# Fitting a minibinder to a GatB/YqeY domain

The surface covered by the starting binder was largely helical: a hydrophobic patch of proline, phenylalanine and methionine, bordered by aspartate, asparagine and basic side chains. It belonged to a GatB/YqeY domain-containing protein from a Chloroflexota bacterium. Nothing was measured at the bench; all structures and outcomes here were computed predictions.

Target sequence: MARKEVKRRQEAIDVYRKAGRDEAARREEAEMQVLRAYLPKAMSEKEIEDEVRAVIAEVKPDGPKGFGAVMKAATTRLAGRADGNQVAAVARRLLGS

Starting minibinder, 91 residues: SYEEAYAVLEELREEGFDPEFVDEAFATIDFIRKHIADEIYVIRAEIDGHPLVLFVFYDPNDDSYGVNYIDLDERNSGFEVITKEEFEALQ

Predicted complex (target, then binder):
């Protein structure tokens, strides 16, 4: 709910500014600032990488074939804080090197 | 089949999915093909009202099935591991 509402308000802010309605944009920004206090922070790529490295250290995969095991552990550990594609990209990079 | 998986991903691009999201999904399918499994299964399902596309591959390392999936409504992705029995139930 709150994440969807913040996105909607950000889009409205953009529209108002493009239309030259700065007062409306400032009001939306103030309301969005209050809403952001309730959103969990999205993970950065660095944070995702740190967590996937920790998973690899625990699972100890034997190269790229361990992708499934790493993904299972990583997606459970991150519990929806990162999209599966983002986790997979990090896992591919770390296992493929 | 991998042909089927690639065709589905290209359909998502044509439907307006974020190109970077689609490109990363392609890269994951290619990674699986190169390193893990000769075959991939494409299954369309609805789970808890969510229309999903499942890309399923056998992982001989754990004698299990990996499921790389895309939620077509949320336009996000996830990963799950299922048993052989669960895989058969999806078909």

On the binder's second helix, F21 met target N85, E24 formed a salt bridge with target R92, and T28, F31, H35 and I36 gathered around target P64 and F67. On its fourth strand, S77 hydrogen-bonded to target D83, G84 and N85, F79 covered target G68 and M71, and V81 leaned on target K72.

Each trial mutated the best binder so far, called the reference, and was judged against it.

## 1. E80Q + E86K

Neither E80, on the fourth strand, nor E86, on the third helix, had a lasting contact with the target. Predicted affinity increased, and the double mutant became the reference. Q80 and K86 made no lasting contacts either, so the contacts left the gain unexplained.

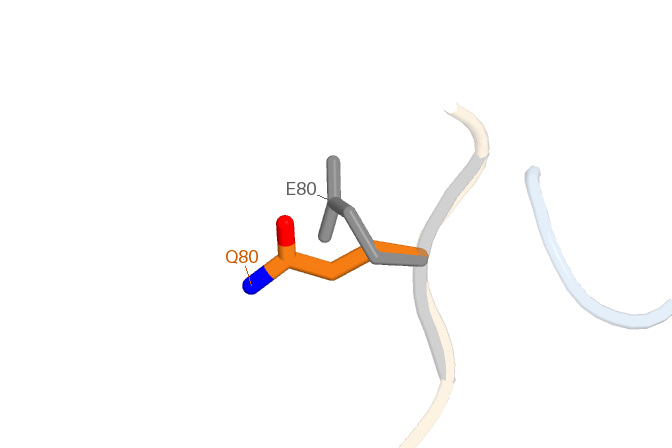
Overlay of E80Q, with the old side chain gray and the new one orange; target residues, blue in close-ups, are too distant to appear here. Throughout, dashed lines are the polar contacts of just the one model drawn; the text goes by what most predictions agree on, which may be fewer bonds.

## 2. D73Y + E74R

These acidic loop residues had no steady partner on the target. By the model, the mutant was less likely to bind, and it was dropped. Y73 grazed target V6 and R74 lay against target L39, away from the original site. The binder shifted, so these contacts may have come at the expense of its overall fit.

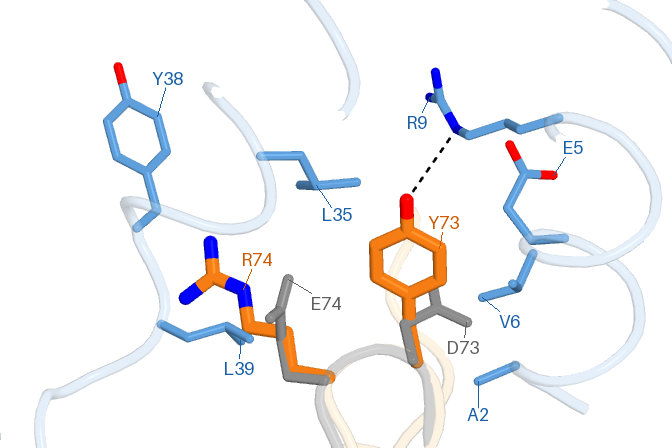
Overlay of D73Y + E74R, with target residues including V6, R9, Y38 and L39.

## 3. H35E + S77L

H35 rested on target P64, while S77 hydrogen-bonded along target D83 to N85. The modelled interface deteriorated severely, and the reference stood. The binder could no longer be placed reliably. Leucine lacks serine's hydroxyl, and glutamate would bring charge to a hydrophobic patch; either could have been responsible.

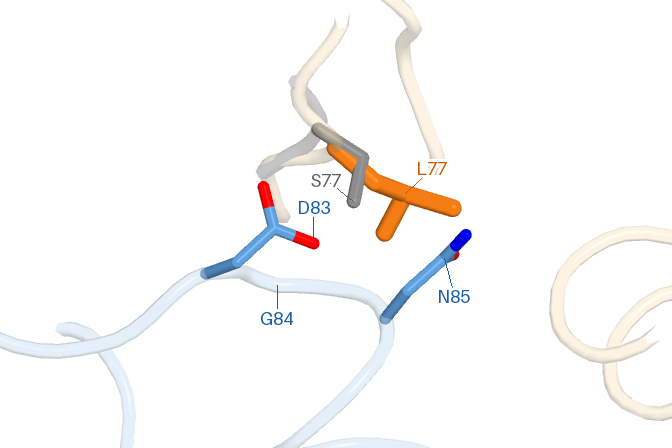
Overlay of S77L beside target D83, G84 and N85.

## 4. F31Y + E74D

F31 sat among target P64, F67 and R92, whereas E74 had no regular contact. The pair was expected to enhance affinity and was carried forward. In a shifted pose, Y31 kept the ring's packing, reached target G96 and hydrogen-bonded to its backbone. D74 remained unengaged. The added hydroxyl offered a plausible explanation, although the mutations were not tested separately.

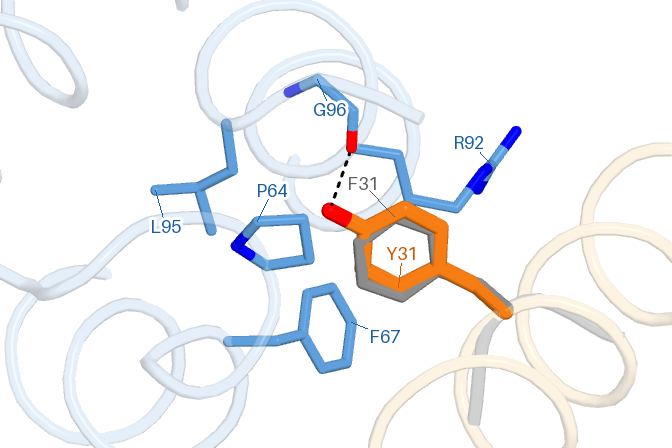
Overlay of F31Y among target P64, F67, R92, L95 and G96.

## 5. T28W + D71Y

T28 touched target F67 and hydrogen-bonded to target R92; D71, on the third strand, had no stable partner. Predicted affinity fell sharply, and both mutations were discarded. No dependable binding arrangement emerged. Tryptophan was probably too bulky for the threonine's place, though D71Y may also have contributed.

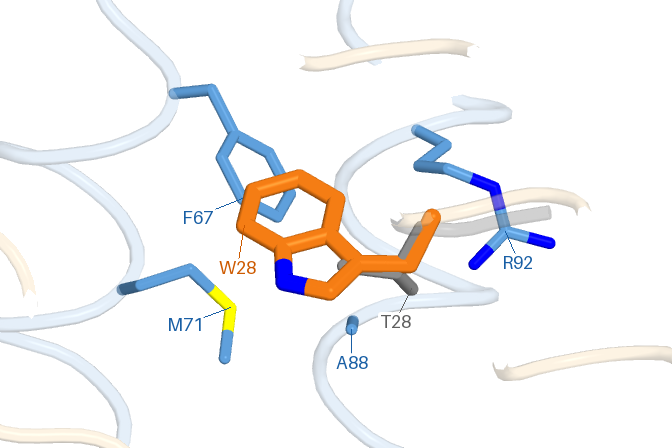
Overlay of T28W near target F67, M71, A88 and R92.

## 6. K34I + N76S

K34 only brushed target S97, and N76 only brushed target D83. The model made this variant much less likely to bind, so it was set aside. The binder moved, I34 had no lasting contact, and S76 still skimmed target D83. Such small contact changes did not explain so large a loss.

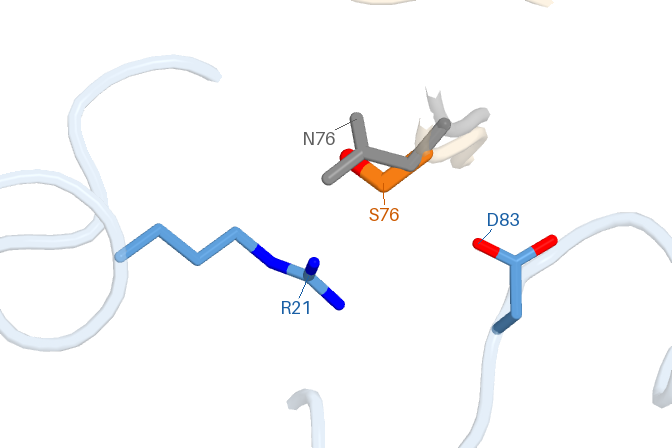
N76S with target R21 and D83.

## 7. F79Q

In the reference, F79 lay against target M71 and K72, with its backbone hydrogen-bonded to target T75. This mutation alone was expected to reduce affinity greatly and was rejected. Q79 retained only the packing on target M71, and as the binder shifted, I36 left target F67 for K65. A broad hydrophobic ring probably suited the methionine and the lysine's aliphatic stem better than a flexible amide did.

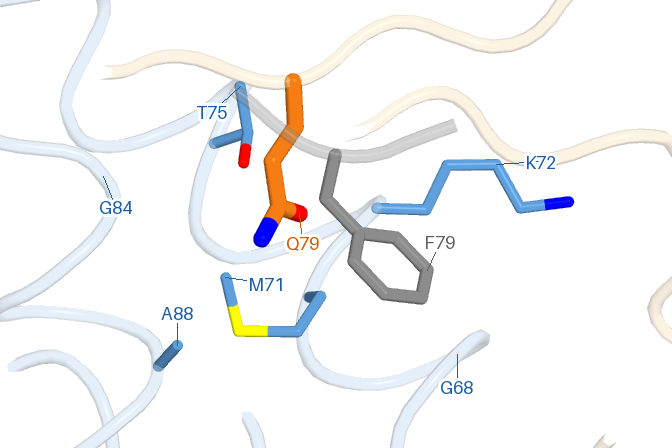
F79Q amid target residues including G68, M71, K72 and T75.

## 8. F79Q + Q80M

The same replacement of the ring on target M71 and K72 was paired with a mutation of Q80, which by now grazed target I13 and Y16. Again the modelled interface deteriorated badly, and the reference was unchanged. This time the binder's position was uncertain. Methionine evidently could not compensate for losing the neighbouring phenylalanine.

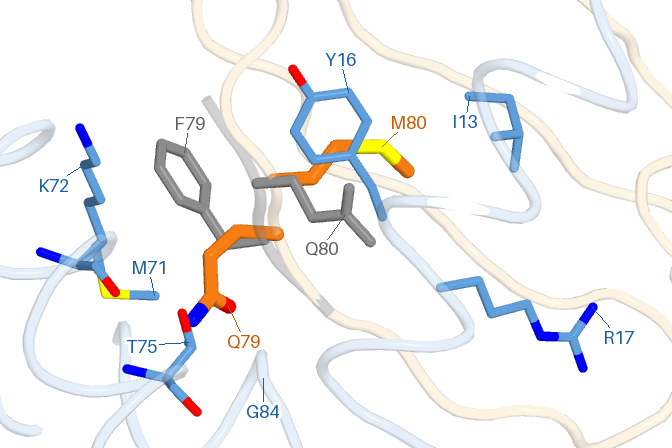
Overlay of F79Q + Q80M, with target residues including I13, Y16, M71 and K72.

## 9. F21W

F21 packed against target N85 and hydrogen-bonded to it through the backbone. The modelled interface improved, and W21 joined the reference.

Tryptophan preserved both interactions and added a hydrogen bond to target D83. As the pose adjusted, the A25 backbone gained a bond to target N85, E24 stopped packing there, and the S77 side chain lost its bonds to target D83 and N85. The likely advantage was the indole, which supplied a hydrogen-bond donor while keeping an aromatic face.

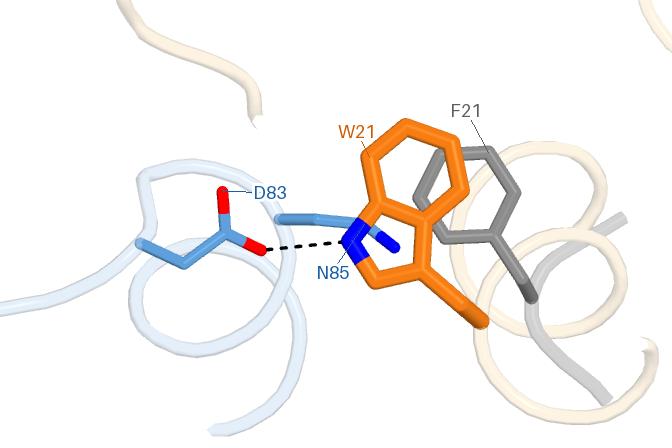
F21W beside target D83 and N85.

## 10. I32L + D74N

I32, on the second helix, contacted target F67, and D74 lightly touched target K18. Predicted affinity decreased, and neither mutation was kept. L32 still met target F67, while N74 had no steady contact. The binder shifted, bringing I36 onto target K65 and F79 off target G68. Leucine's different branching may have disturbed the fit, or the lost negative charge may have mattered.

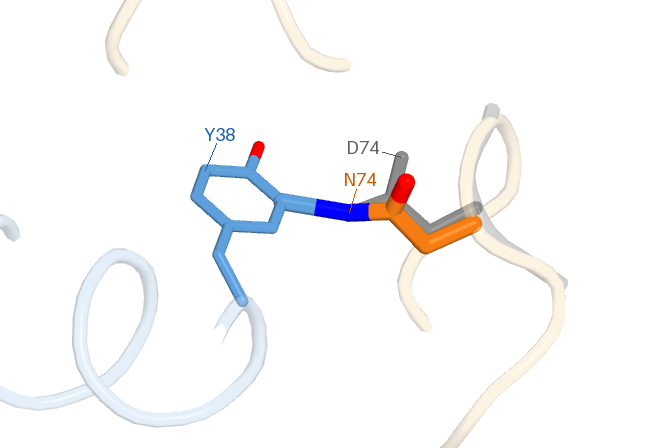
Overlay of D74N with target Y38.

## 11. H35Q + D48G

H35 lay against target P64 and S97; the loop residue D48 had no persistent contact. Binding became far less likely, by the model, and the variant was abandoned. In the altered pose, Q35 merely skimmed target K65, and Y31 lost its packing on target G96. The histidine ring may have helped seat this end of the helix, although glycine could also have loosened the loop.

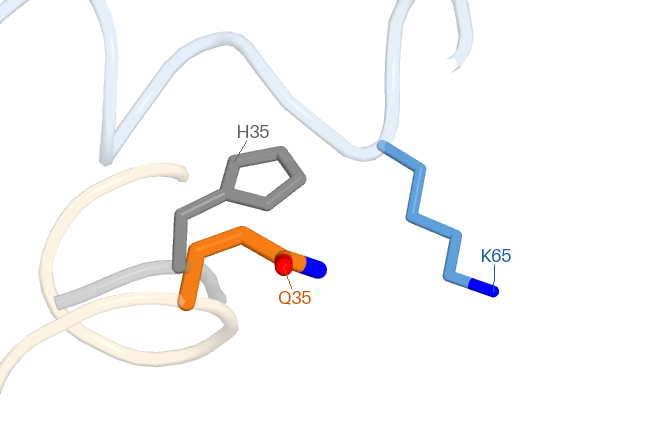
Overlay of H35Q near target K65.

## 12. K34Q + F79L

K34 grazed target S97, while F79 covered target G68, M71 and K72 and made a backbone hydrogen bond to target T75. A large drop in predicted affinity ruled the pair out. The model found no convincing placement. Together with F79Q, this suggested a need for the ring's size and shape as well as its hydrophobicity, though K34Q confounded the comparison.

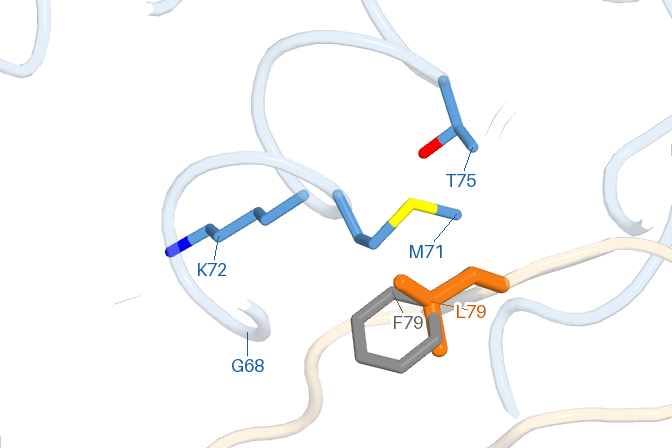
Overlay of F79L against target G68, M71, K72 and T75.

## 13. I36V + K86E

I36 rested on target F67, and K86 made glancing contact with target E11 and A12. These mutations were expected to reduce affinity and were not retained. V36 only brushed target P64, K65 and F67, E86 was unengaged, and the shifted binder lost the contact between I47 and target I13. Valine was perhaps too short to pack well, but the charge reversal could have shared the blame.

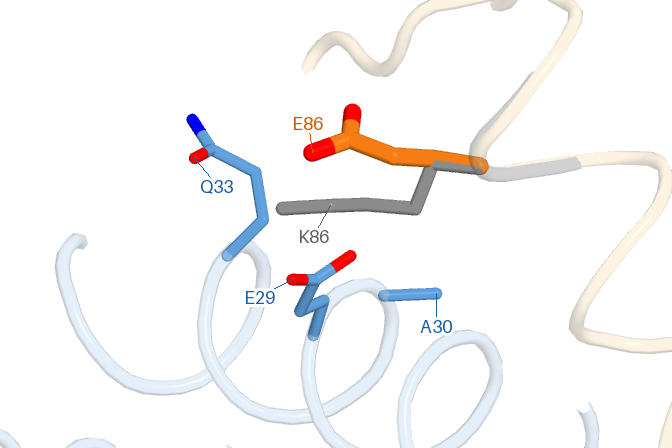
Overlay of K86E with target E29, A30 and Q33.

## 14. K34E + I36N

K34 lay at the fringe of target S97, and I36 against target F67. The modelled interface deteriorated, leaving the reference in place. E34 had no lasting contact, and N36 hydrogen-bonded to the backbone of target P64 and K65. The pose changed, and I47 again left target I13. The new polar bonds apparently did not make up for the lost packing, though K34E may have added to the cost.

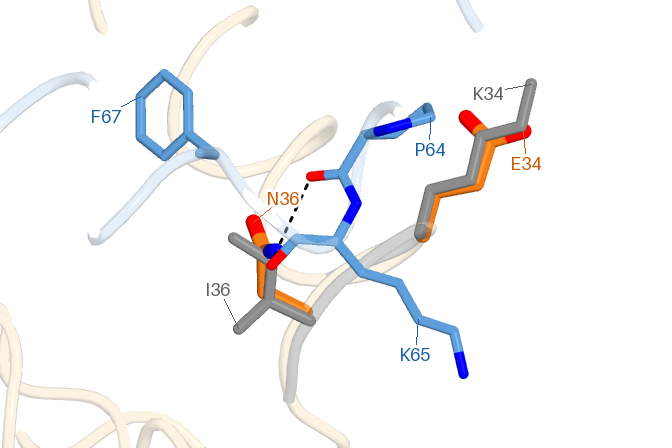
Overlay of K34E + I36N near target P64, K65 and F67.

## 15. Y31T + F79L

Y31 nestled among target P64, F67, R92 and G96, and F79 spanned target G68, M71 and K72. Predicted affinity decreased steeply, and the pair was discarded. No reliable complex was obtained. Removing both rings probably stripped too much packing from helix and strand, in unknown proportions.

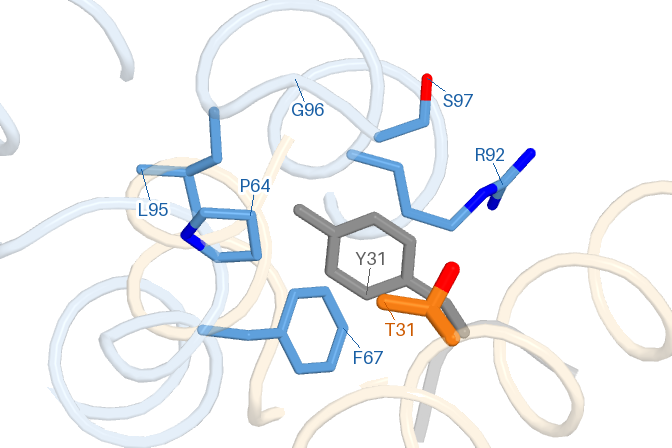
Overlay of Y31T, with target residues including P64, F67, R92 and G96.

## 16. I36Q

Here I36, the neighbour of target F67, was changed alone. The variant was less likely to bind, by the model, so isoleucine stayed. Q36 hydrogen-bonded to the backbone of target K65 and G68. The binder shifted, setting F57 on target G68 and forming a salt bridge from D62 to target K72, but I47 lost target I13 and F79 lost target G68. As with valine and asparagine, giving up firm hydrophobic contact with target F67 seemed costly.

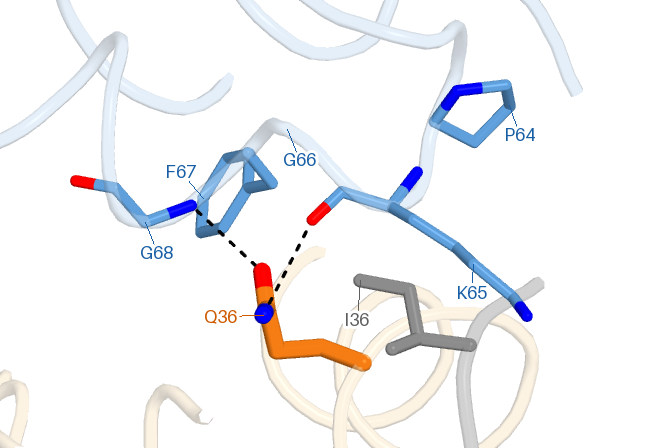
I36Q alongside target P64 through G68.

## 17. S77Y

S77 fitted against target G84 and N85, its backbone hydrogen-bonded to target D83 and G84. The mutation was expected to reduce affinity drastically and was rejected. The binder had no trustworthy pose. Like the earlier leucine, tyrosine was probably too large for a spot where the two backbones approached so closely.

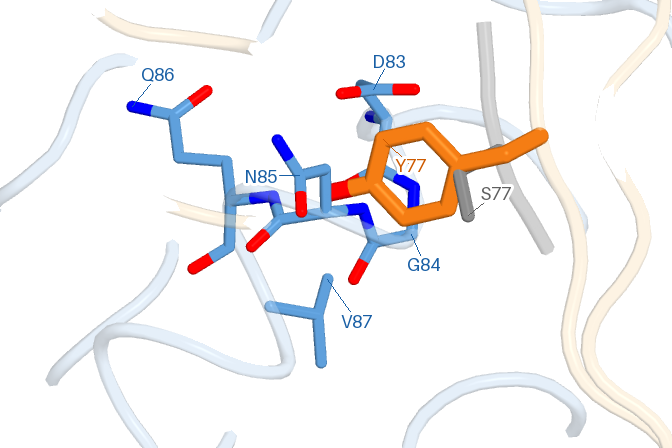
Overlay of S77Y beside target D83 through V87.

## 18. L52V

L52, on the second strand, had no sustained contact with the target. Predicted affinity was essentially unchanged, and the reference was retained. The pose moved, but V52 also stayed out of contact, which presumably explained the tolerance.

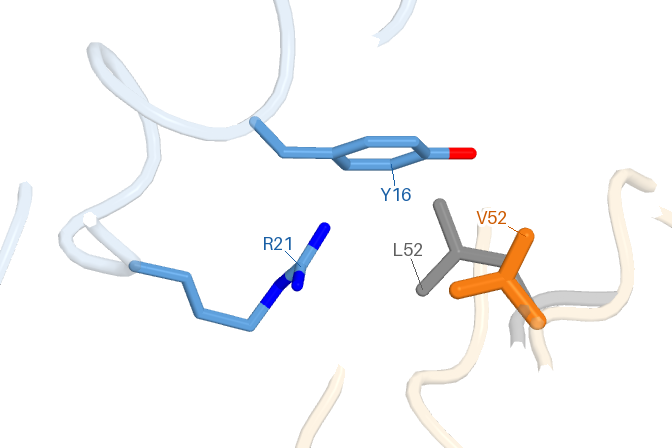
Overlay of L52V with target Y16 and R21.

## 19. W21H + Y31F

Besides their packing, W21 hydrogen-bonded to target D83 and Y31 to the backbone of target G96. The modelled interface deteriorated greatly, and neither mutation was adopted. H21 kept its contacts with target N85, and F31 those with target P64, F67 and R92, but both side-chain hydrogen bonds vanished. The shift also separated A25 from target N85, T28 from target A88, and H35 from target S97. This supported a role for those polar ring groups without showing which mattered more.

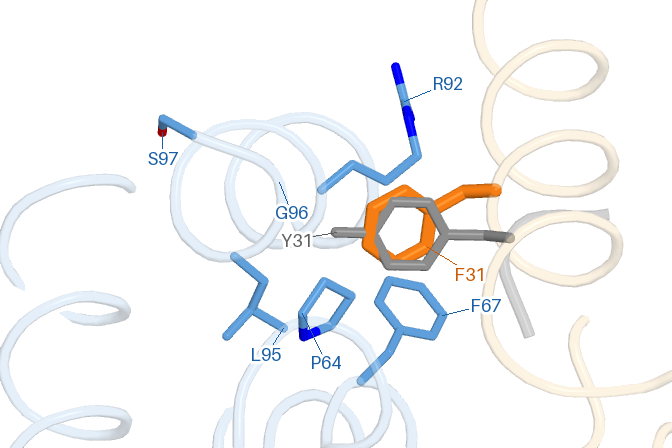
Y31F among target residues including P64, F67, R92 and G96.

## What this target wants from a binder

The best design was the reference established in trial 9, carrying F21W + F31Y + E74D + E80Q + E86K. By the model, it was far more likely to bind than the start, and its interface was confidently predicted.

Final sequence: SYEEAYAVLEELREEGFDPEWVDEAFATIDYIRKHIADEIYVIRAEIDGHPLVLFVFYDPNDDSYGVNYIDLDDRNSGFQVITKEKFEALQ

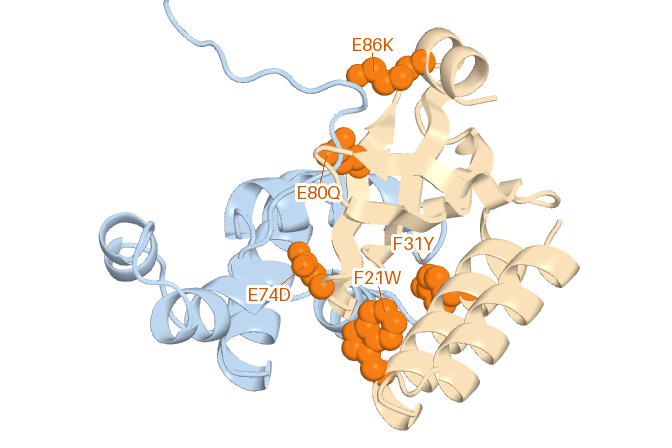
The final complex, with the target pale blue, the binder pale orange and the side chains that differ from the start as orange spheres.

Along the binder's second helix, the predictions favored aromatics that could also donate a hydrogen bond: tryptophan at 21, reaching target D83, and, on evidence from paired mutations, tyrosine at 31, reaching target G96. Around target P64 and F67, they favored isoleucine at 36 and, less certainly, a compact threonine at 28, isoleucine at 32 and histidine at 35. E24 supplied a countercharge for target R92.

On the fourth strand, they favored a small serine at 77, allowing backbone pairing with target G84, and phenylalanine at 79, over target M71 and K72. In the final model, I47, H50, L54, Y69 and Q80 also engaged the target loop from I13 to K18, although no trial isolated their contributions.

The changes to avoid, by these predictions, were bulk at 77 and probably 28, loss of the ring at 79, and shorter or polar side chains at 36. Added hydrogen bonds accompanied gains when the existing packing was preserved, and losses when they replaced it.